The starting design was a 126-residue nanobody modelled against dihydrodipicolinate reductase from Rhodobacterales.

Target sequence: MKLSGFLKALAVGITLTVPAMAQQVGRITSEEVFRAYALNRLWLADGGQVEIFADGRLRADWGGRILNAQWQWDAQRQMMCREGDFDGAARPYECQIISLTETGMSISRFEGRGPTFRFVEAVE

Starting nanobody: QVQLVESGGGLVQAGDSLRLSCAASGRPSKYDMFGWFRQALGKEREFVAVIFWEVDVPYYTDSVKGRFTISRDNAKNTVYLQMNSLKPEDTAVYYCARRGGPPGRRRRPGGSYNYWGQGTQVTVSS

Folding the sequences together gives this model.
């Protein structure tokens, strides 16, 4: 099992302060809240960024690998769902849980069964 | 040019109620978001509640659920925090915050709120 980048830095004698993880405020369960909160903003994560556009486009950049997708809101699932292309490979239709956090937003893949990515809104 | 003016703070006893107001200069857009934060002496500022200007779906930190209610009055460009069953632990400076205007152009983490009021003191004695 490989250590994370923070643990590797500790192994070379450099002490890094790990930022506290933002706490969940609540799951976004309606399209109106999702549109009001998440759209047309630049969202920053460790190693990447995402923009979700009101016209149905979603673009993410993960270390130079580009996701270009179309999104829609699924009211029965209370999830944002998207389908597209990641770095030249098809990225199938997938629904994701979107939540407010104290500092931004989180996205949990595979209907919450997959990894969670945490974002902070870009500022000037 | 956007300004937020909090009012309604004061000294109350445990169990009392208090209503805070946050008057916004300038008309909010439908995508604007307003939050209440608080900072007790010697502690970090913490999230209390948030509401969206056009979508009446509030969110609360766990310690205030069931006691505090955030609301807004579109005609007055004002956001409220109704605080019931106050406890000494609620003692803090309360700040109104607003996310409005275009998104940031720089790639640095910061948080969503780009306008802050000066704060209003709430003190709850036993």
């Amino acid at each position: 099992m490989k250590l994370s980048g923070f643990l590797k830095a500790l192994a070379v004698g450099i002490t890094l302060t790990v930022p506290a993880m933002a706490q969940q405020v609540g799951r976004i369960t309606s399209e109106e809240v999702f549109r009001a909160y998440a759209l047309n903003r630049l969202w920053l994560a460790d190693g990447g960024q995402v923009e979700i556009f009101a016209d149905g486009r979603l673009r993410a950049d993960w270390g130079g690998r580009i996701l270009n997708a179309q999104w829609q809101w699924d009211a029965q699932r209370q999830m944002m769902c998207r389908e597209g292309d990641f770095d030249g490979a098809a990225r199938p239709y997938e629904c994701q849980i979107i939540s407010l956090t104290e500092t931004g937003m989180s996205i949990s893949r595979f209907e919450g069964r997959g990894p969670t990515f945490r974002f902070v809104e870009a500022v000037e | 040019q956007v300004q937020l003016v909090e009012s309604g703070g004061g000294l109350v006893q445990a169990g009392d109620s208090l209503r805070l107001s946050c008057a916004a200069s300038g008309r909010p857009s439908k995508y604007d978001m307003f939050g209440w934060f608080r900072q007790a002496l010697g502690k970090e500022r913490e999230f209390v509640a948030v509401i969206f200007w056009e979508v009446d779906v509030p969110y609360y930190t766990d310690s205030v659920k069931g006691r505090f209610t955030i609301s807004r009055d579109n005609a007055k460009n004002t956001v409220y925090l109704q605080m019931n069953s106050l406890k000494p632990e609620d003692t803090a400076v309360y700040y109104c915050a607003r996310r409005g205007g275009p998104p940031g152009r720089r790639r640095r983490p910061g948080g969503s709120y780009n306008y802050w009021g000066q704060g209003t003191q709430v003190t709850v004695s036993s």

With each chain numbered sequentially rather than by an antibody scheme, the binder's M33 (CDR1) and F52, V55 and V57 (CDR2) covered a helical patch formed by target E32, V33, A36 and Y37. Binder Y59 and framework residue F47 met the target strand at V25. In CDR3, R99 reached target Y37, R41 and E121, while later loop residues lay along the target's C-terminal tail.

All structures and outcomes here came from computation, not experiment. Each mutant was built on, and compared with, the best design so far, called the template.

## Mutant 1: R99Y+G110Q

Both mutations lay in CDR3. R99 formed a salt bridge with target E121 and hydrogen bonds to the backbone of A36 and Y37, while G110 grazed target V120, E121 and V123. The mutant ranked far worse than the template and could not be placed reliably. Losing the arginine's charge was a plausible cause, although the glutamine may have contributed.

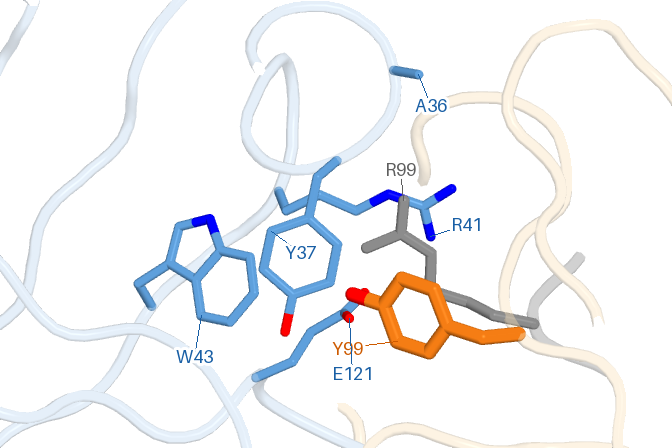
R99Y overlaid on the template's pose near target A36, Y37, R41 and E121, with the old side chain gray, the new one orange and target residues blue. Each close-up shows one of several predicted models, with close polar atoms joined by dashes; the text follows the consensus of the predictions, so the two can differ.

## Mutant 2: R105Q+G111N

In CDR3, R105 brushed target V123, and G111 skimmed target T103, E121 and V123. Predicted affinity was essentially unchanged, and the template was kept. Both replacements remained peripheral. Binder P109 gained packing against target L44 and binder G110 a backbone hydrogen bond with E121, perhaps offsetting the one lost between binder R106 and target V123.

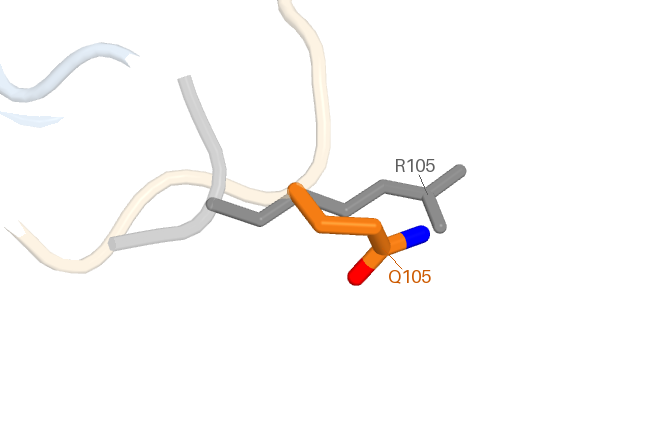
R105Q, with no target residue near enough to be drawn.

## Mutant 3: R106I+G110V

R106 in CDR3 rested against target E124 and shared a backbone hydrogen bond with V123, which binder G110 touched only lightly. This pair scored far below the template. I106 still met target E124 but lacked the bond, and V110 packed against target V123. Since mutant 2 had shed that bond without net cost, losing the arginine side chain or the glycine's flexibility seemed a likelier cause.

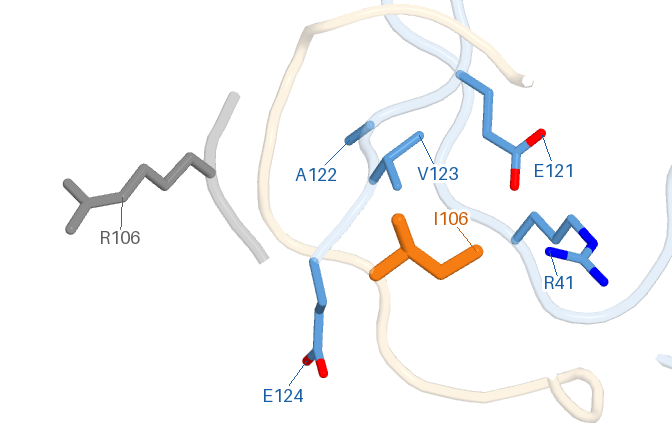
R106I near target R41, V123 and E124, with the old binder overlaid on the new pose.

## Mutant 4: R99N+G104Y

Asparagine replaced the arginine paired with target E121, and tyrosine replaced a CDR3 glycine at the edge of target A122, V123 and E124. Predicted affinity fell sharply, and no dependable pose emerged. Short, neutral asparagine probably could not span the distance between the target's helix and E121, though its effect was not separable from the tyrosine's.

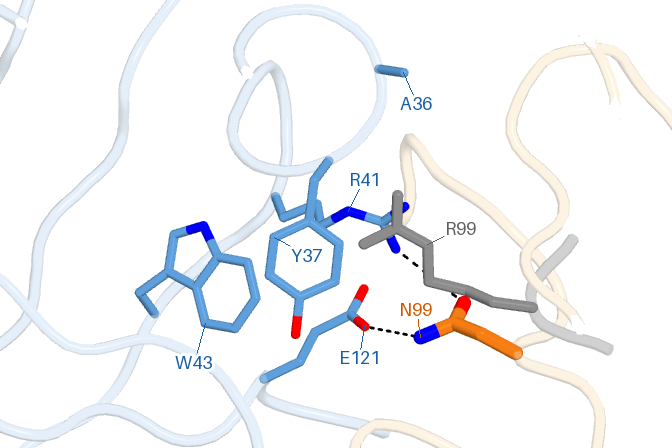
R99N beside target A36, Y37, R41, W43 and E121.

## Mutant 5: V55H+G104L

V55 in CDR2 leaned on target E32, whereas G104 made only glancing contact with the target's tail. The result ranked far worse. Without a trustworthy pose, the contacts could not show whether the larger, more polar histidine or the leucine was responsible.

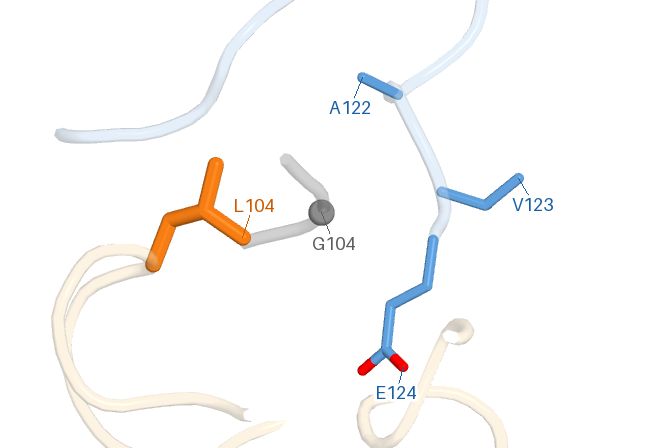
G104L overlaid on the template's pose near target A122, V123 and E124.

## Mutant 6: Y59A+G110V

Y59 in CDR2 packed against target V25, G26, V33 and L100 and hydrogen-bonded to the backbone of R27; binder G110 bordered the tail. The mutant scored far below the template, with no well-defined binding mode. Alanine presumably left the hydrophobic patch uncovered, but G110V had already featured in one large decline.

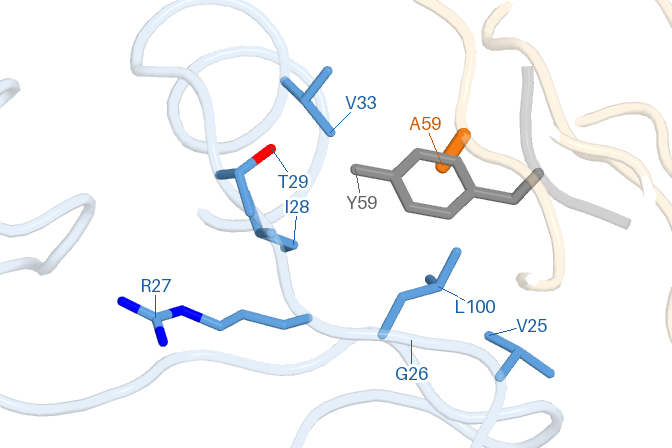
Y59A among target V25, G26, R27, V33 and L100.

## Mutant 7: R99Y+P109W

Tyrosine again replaced the salt-bridging R99, now alongside tryptophan at CDR3 residue P109, which lightly touched target L44, V120 and V123. A steep fall in predicted affinity followed, and the binder's placement was uncertain. R99Y had now fared badly with different partners, pointing toward the lost arginine.

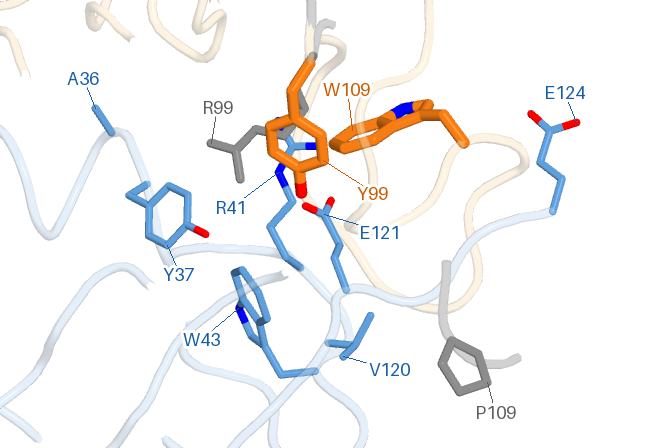
R99Y+P109W overlaid on the template's pose near target Y37, R41, V120 and E121.

## Mutant 8: F52G+G104P

The ring of F52 in CDR2 lay across target V33, A36 and Y37, while binder G104 sat loosely by the tail. This combination ranked far worse and yielded no reliable complex. Removing the ring probably left a gap over the helix, and proline may also have constrained CDR3 unfavorably.

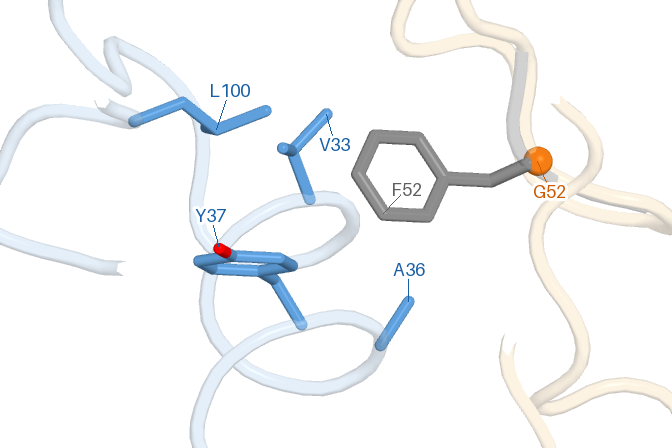
F52G overlaid on the template's pose against target V33, A36, Y37 and L100.

## Mutant 9: R99E+P109T

R99E reversed the charge of a residue close to both target R41 and E121, and P109T replaced the proline grazing target L44. The mutant scored far below the template, its pose unresolved. Glutamate might have complemented R41, but it would be expected to repel E121 and could not donate hydrogen bonds to the helix backbone.

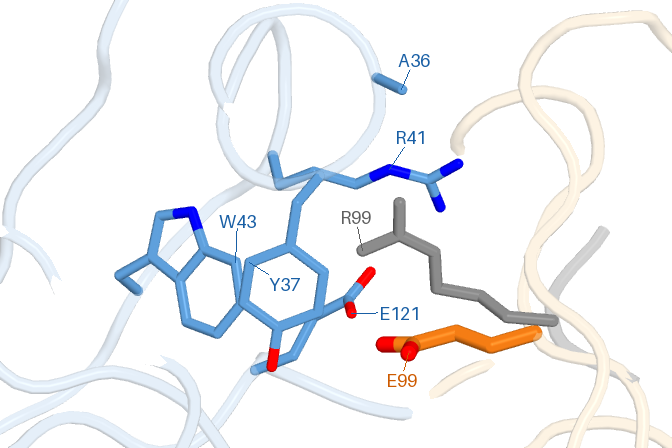
R99E overlaid on the template's pose near target Y37, R41 and E121.

## Mutant 10: R99K+G110Y

Lysine preserved the charge with which R99 engaged target E121, while tyrosine added bulk at G110, beside the target's tail. Predicted affinity fell steeply. K99 kept the salt bridge but neither the packing nor the hydrogen bonds to the helix, and Y110 pressed against target V123. Binder P103 also lost its packing against target R41, and binder S112 its hydrogen bond to E121. Charge alone therefore seemed insufficient, although G110Y confounded the comparison.

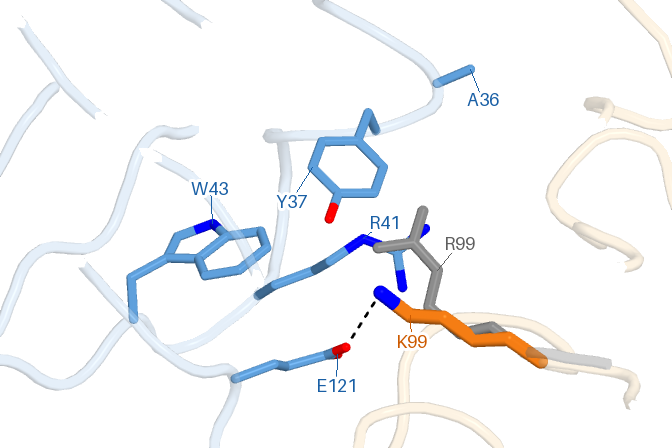
R99K beside target A36, Y37, R41, W43 and E121.

## Mutant 11: Y59I+G110E

Y59 spanned the target patch around V25, V33 and L100 and bonded to the R27 backbone; binder G110 skirted the tail. The pair ranked worse than the template. I59 retained packing only against target G26, and E110 settled against target V123. A branched aliphatic side chain apparently lacked the tyrosine's reach, though the acid introduced near target E121 may also have hurt.

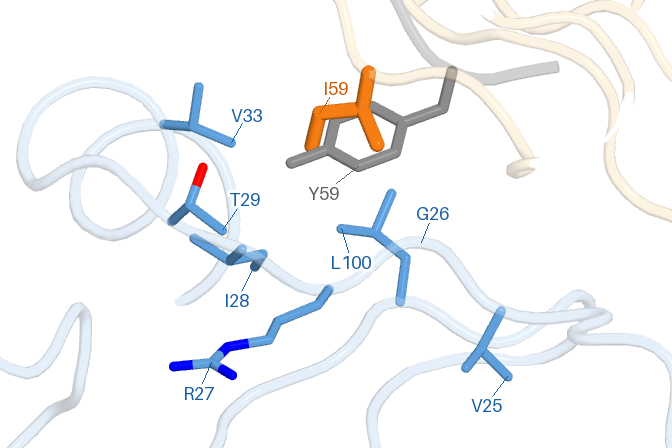
Y59I among target V25, G26, R27, V33 and L100.

## Mutant 12: Y31F+V57F

Y31 in CDR1 brushed target A36 and R41, and V57 in CDR2 rested on target V33. The mutant scored about level with the template and was not carried forward. F31 stayed marginal, now also grazing target R35, while F57 still met only V33. Neither the removed hydroxyl nor the added ring appeared to matter much.

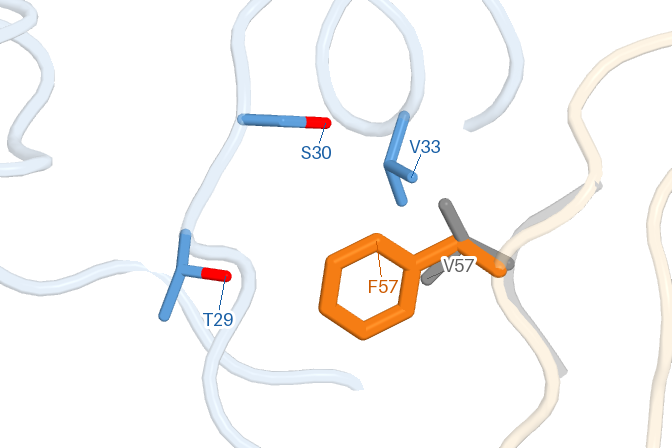
V57F near target T29, S30 and V33.

## Mutant 13: F52V+G104V

Valine replaced both F52, which covered target V33, A36 and Y37, and G104, at the fringe of the target's tail. Predicted affinity fell. V52 merely skimmed target V33 and A36, V104 made no persistent contact, and binder Y59 lost its hydrogen bond to target R27. Together with mutant 8, this suggested that the helix needed a large side chain at binder position 52, although both mutants also altered G104.

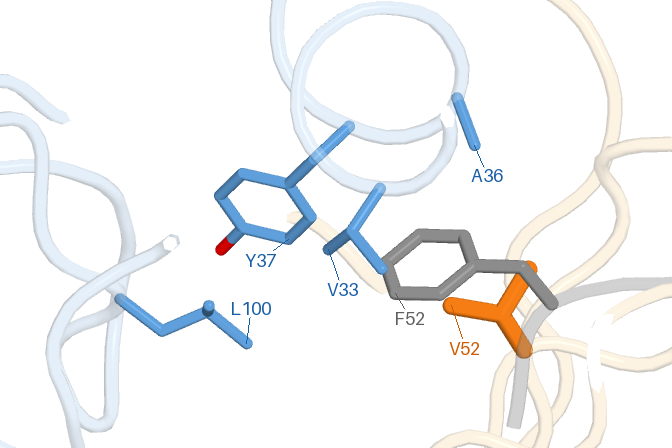
F52V against target V33, A36, Y37 and L100.

## Mutant 14: R99M+G104D

Methionine took the place of the arginine linking the target's helix to E121, and aspartate that of the glycine near target E124. The mutant ranked far worse and had no credible pose. Methionine offered length without charge or hydrogen-bond donors, which probably mattered, and the acidic tail may have repelled the aspartate.

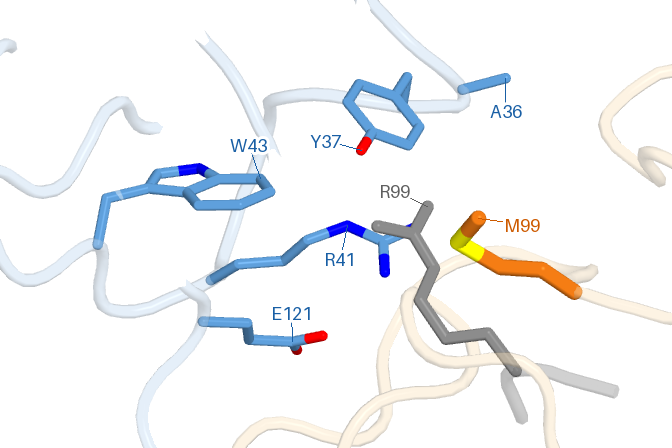
R99M beside target A36, Y37, R41, W43 and E121.

## Mutant 15: G104W+G111N

Both CDR3 glycines touched the target only faintly, around V123. The ranking hardly moved, so the template stayed. W104 grazed target N40 and N111 target V123, while binder R106 lost its hold on V123 and E124. Tolerance of tryptophan suggested that bulk at position 104 did not by itself explain the earlier declines.

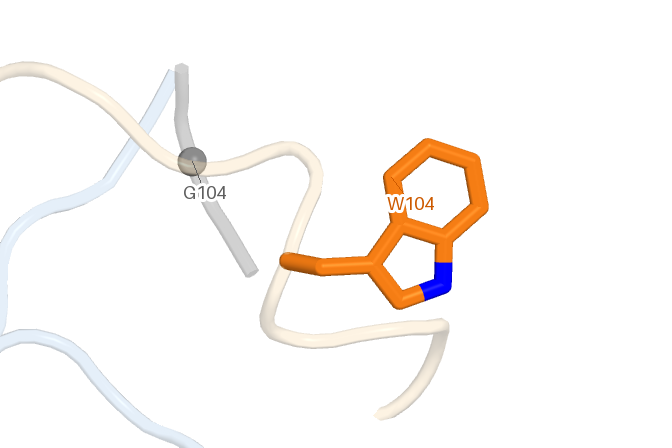
G104W, with the old binder overlaid on the new pose and no target residue within drawing range.

## Mutant 16: G101P+G111S

G101 in CDR3 had no stable contact with the target, and G111 lay lightly against target T103, E121 and V123. This mutant scored above the template and replaced it. P101 only brushed target R41, and S111 target V123, but the surrounding contacts shifted. Binder G100 gained a backbone hydrogen bond to target R41, and binder P102 and P109 packed against R41 and L44, respectively. In exchange, binder R99 lost its bond to target A36, P103 its packing on R41, and R106 its bond with V123. Proline may have stiffened the loop in a better-fitting shape, but neither mutation was tested alone.

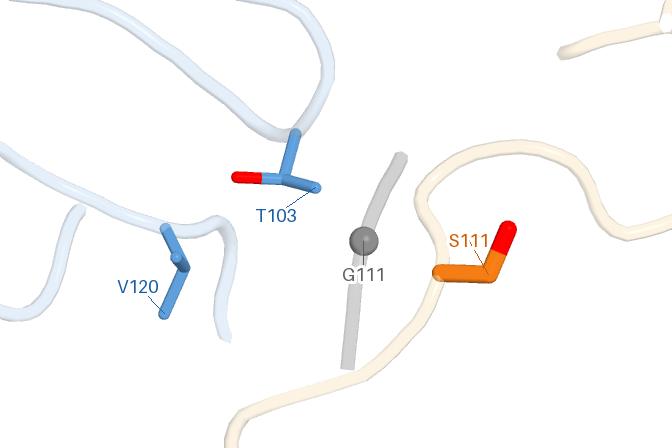
G111S near target T103 and V120.

## Mutant 17: S29Y+V55I

In the template now carrying G101P+G111S, S29 in CDR1 made no lasting target contact, and V55 rested on target E32. Predicted affinity rose, and both mutations were carried forward. I55 reached target V33 as well as E32, and framework residue T61 gained a hydrogen bond to target E102. Isoleucine's extra carbon plausibly improved packing on the helix, though Y29, still off the interface, could have acted indirectly.

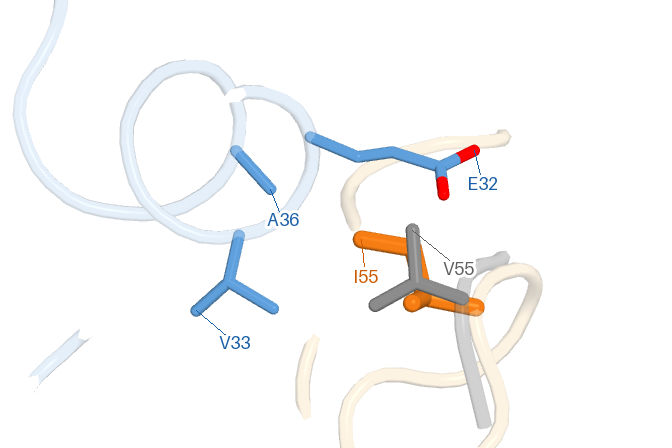
V55I against target E32, V33 and A36.

## Mutant 18: Y59W+R105Y

Y59 combined packing around target V25 with a hydrogen bond to the R27 backbone, while binder R105 grazed target V123 and E124. The mutant ranked worse and was set aside. W59 preserved the packing but not the bond, and Y105 had no steady contact. Binder M33 gained packing on target L100 and R108 a backbone bond with E124, but binder F52, I55 and T61 lost their respective contacts with L100, V33 and E102. The larger ring, lacking a hydroxyl, may have unsettled this face of the nanobody, although R105Y could have contributed.

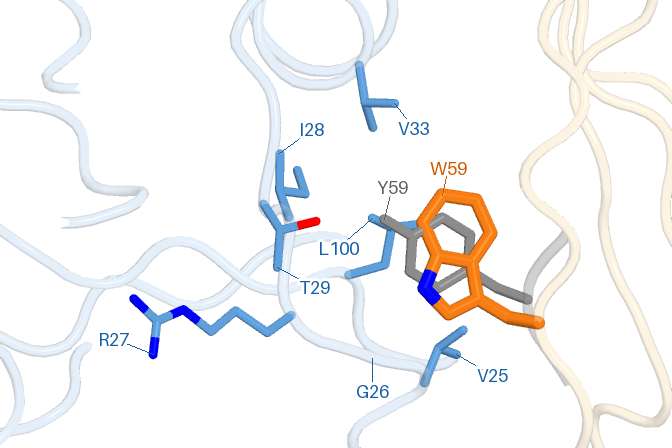
Y59W among target V25, G26, R27, V33 and L100.

## The final design and the target's preferences

The best design was mutant 17, which carried S29Y+V55I+G101P+G111S. It ranked far better than the starting nanobody, and its interface was predicted with confidence.

Final sequence: QVQLVESGGGLVQAGDSLRLSCAASGRPYKYDMFGWFRQALGKEREFVAVIFWEIDVPYYTDSVKGRFTISRDNAKNTVYLQMNSLKPEDTAVYYCARRGPPPGRRRRPGSSYNYWGQGTQVTVSS

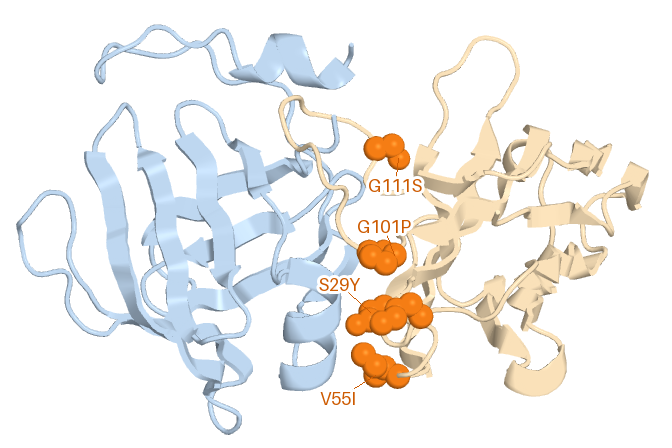
The final complex, with the target pale blue, the binder pale orange and side chains differing from the start as orange spheres.

The predictions favored a binder anchored by R99, Y59 and F52, although paired mutations made each assignment an inference. Position 99 called for arginine, which could both pair with target E121 and hydrogen-bond to the Y37 backbone. Tyrosine suited position 59, covering target V25, G26, V33 and L100 while bonding to R27. Phenylalanine at 52, supported by isoleucine at 55, supplied hydrophobic packing on the target's helix.

In CDR3, the favored loop had proline at 101, serine at 111 and glycine at 110, whose backbone bonded to target E121. In the final model, binder R106 and R108 also formed salt bridges with target E51 and E124, respectively. Binder positions 31, 57 and 104 tolerated some aromatic replacements without evident gain. The predictions argued against replacing R99, even with lysine, shrinking F52, exchanging Y59 for either a smaller or a larger residue, and adding a side chain at G110.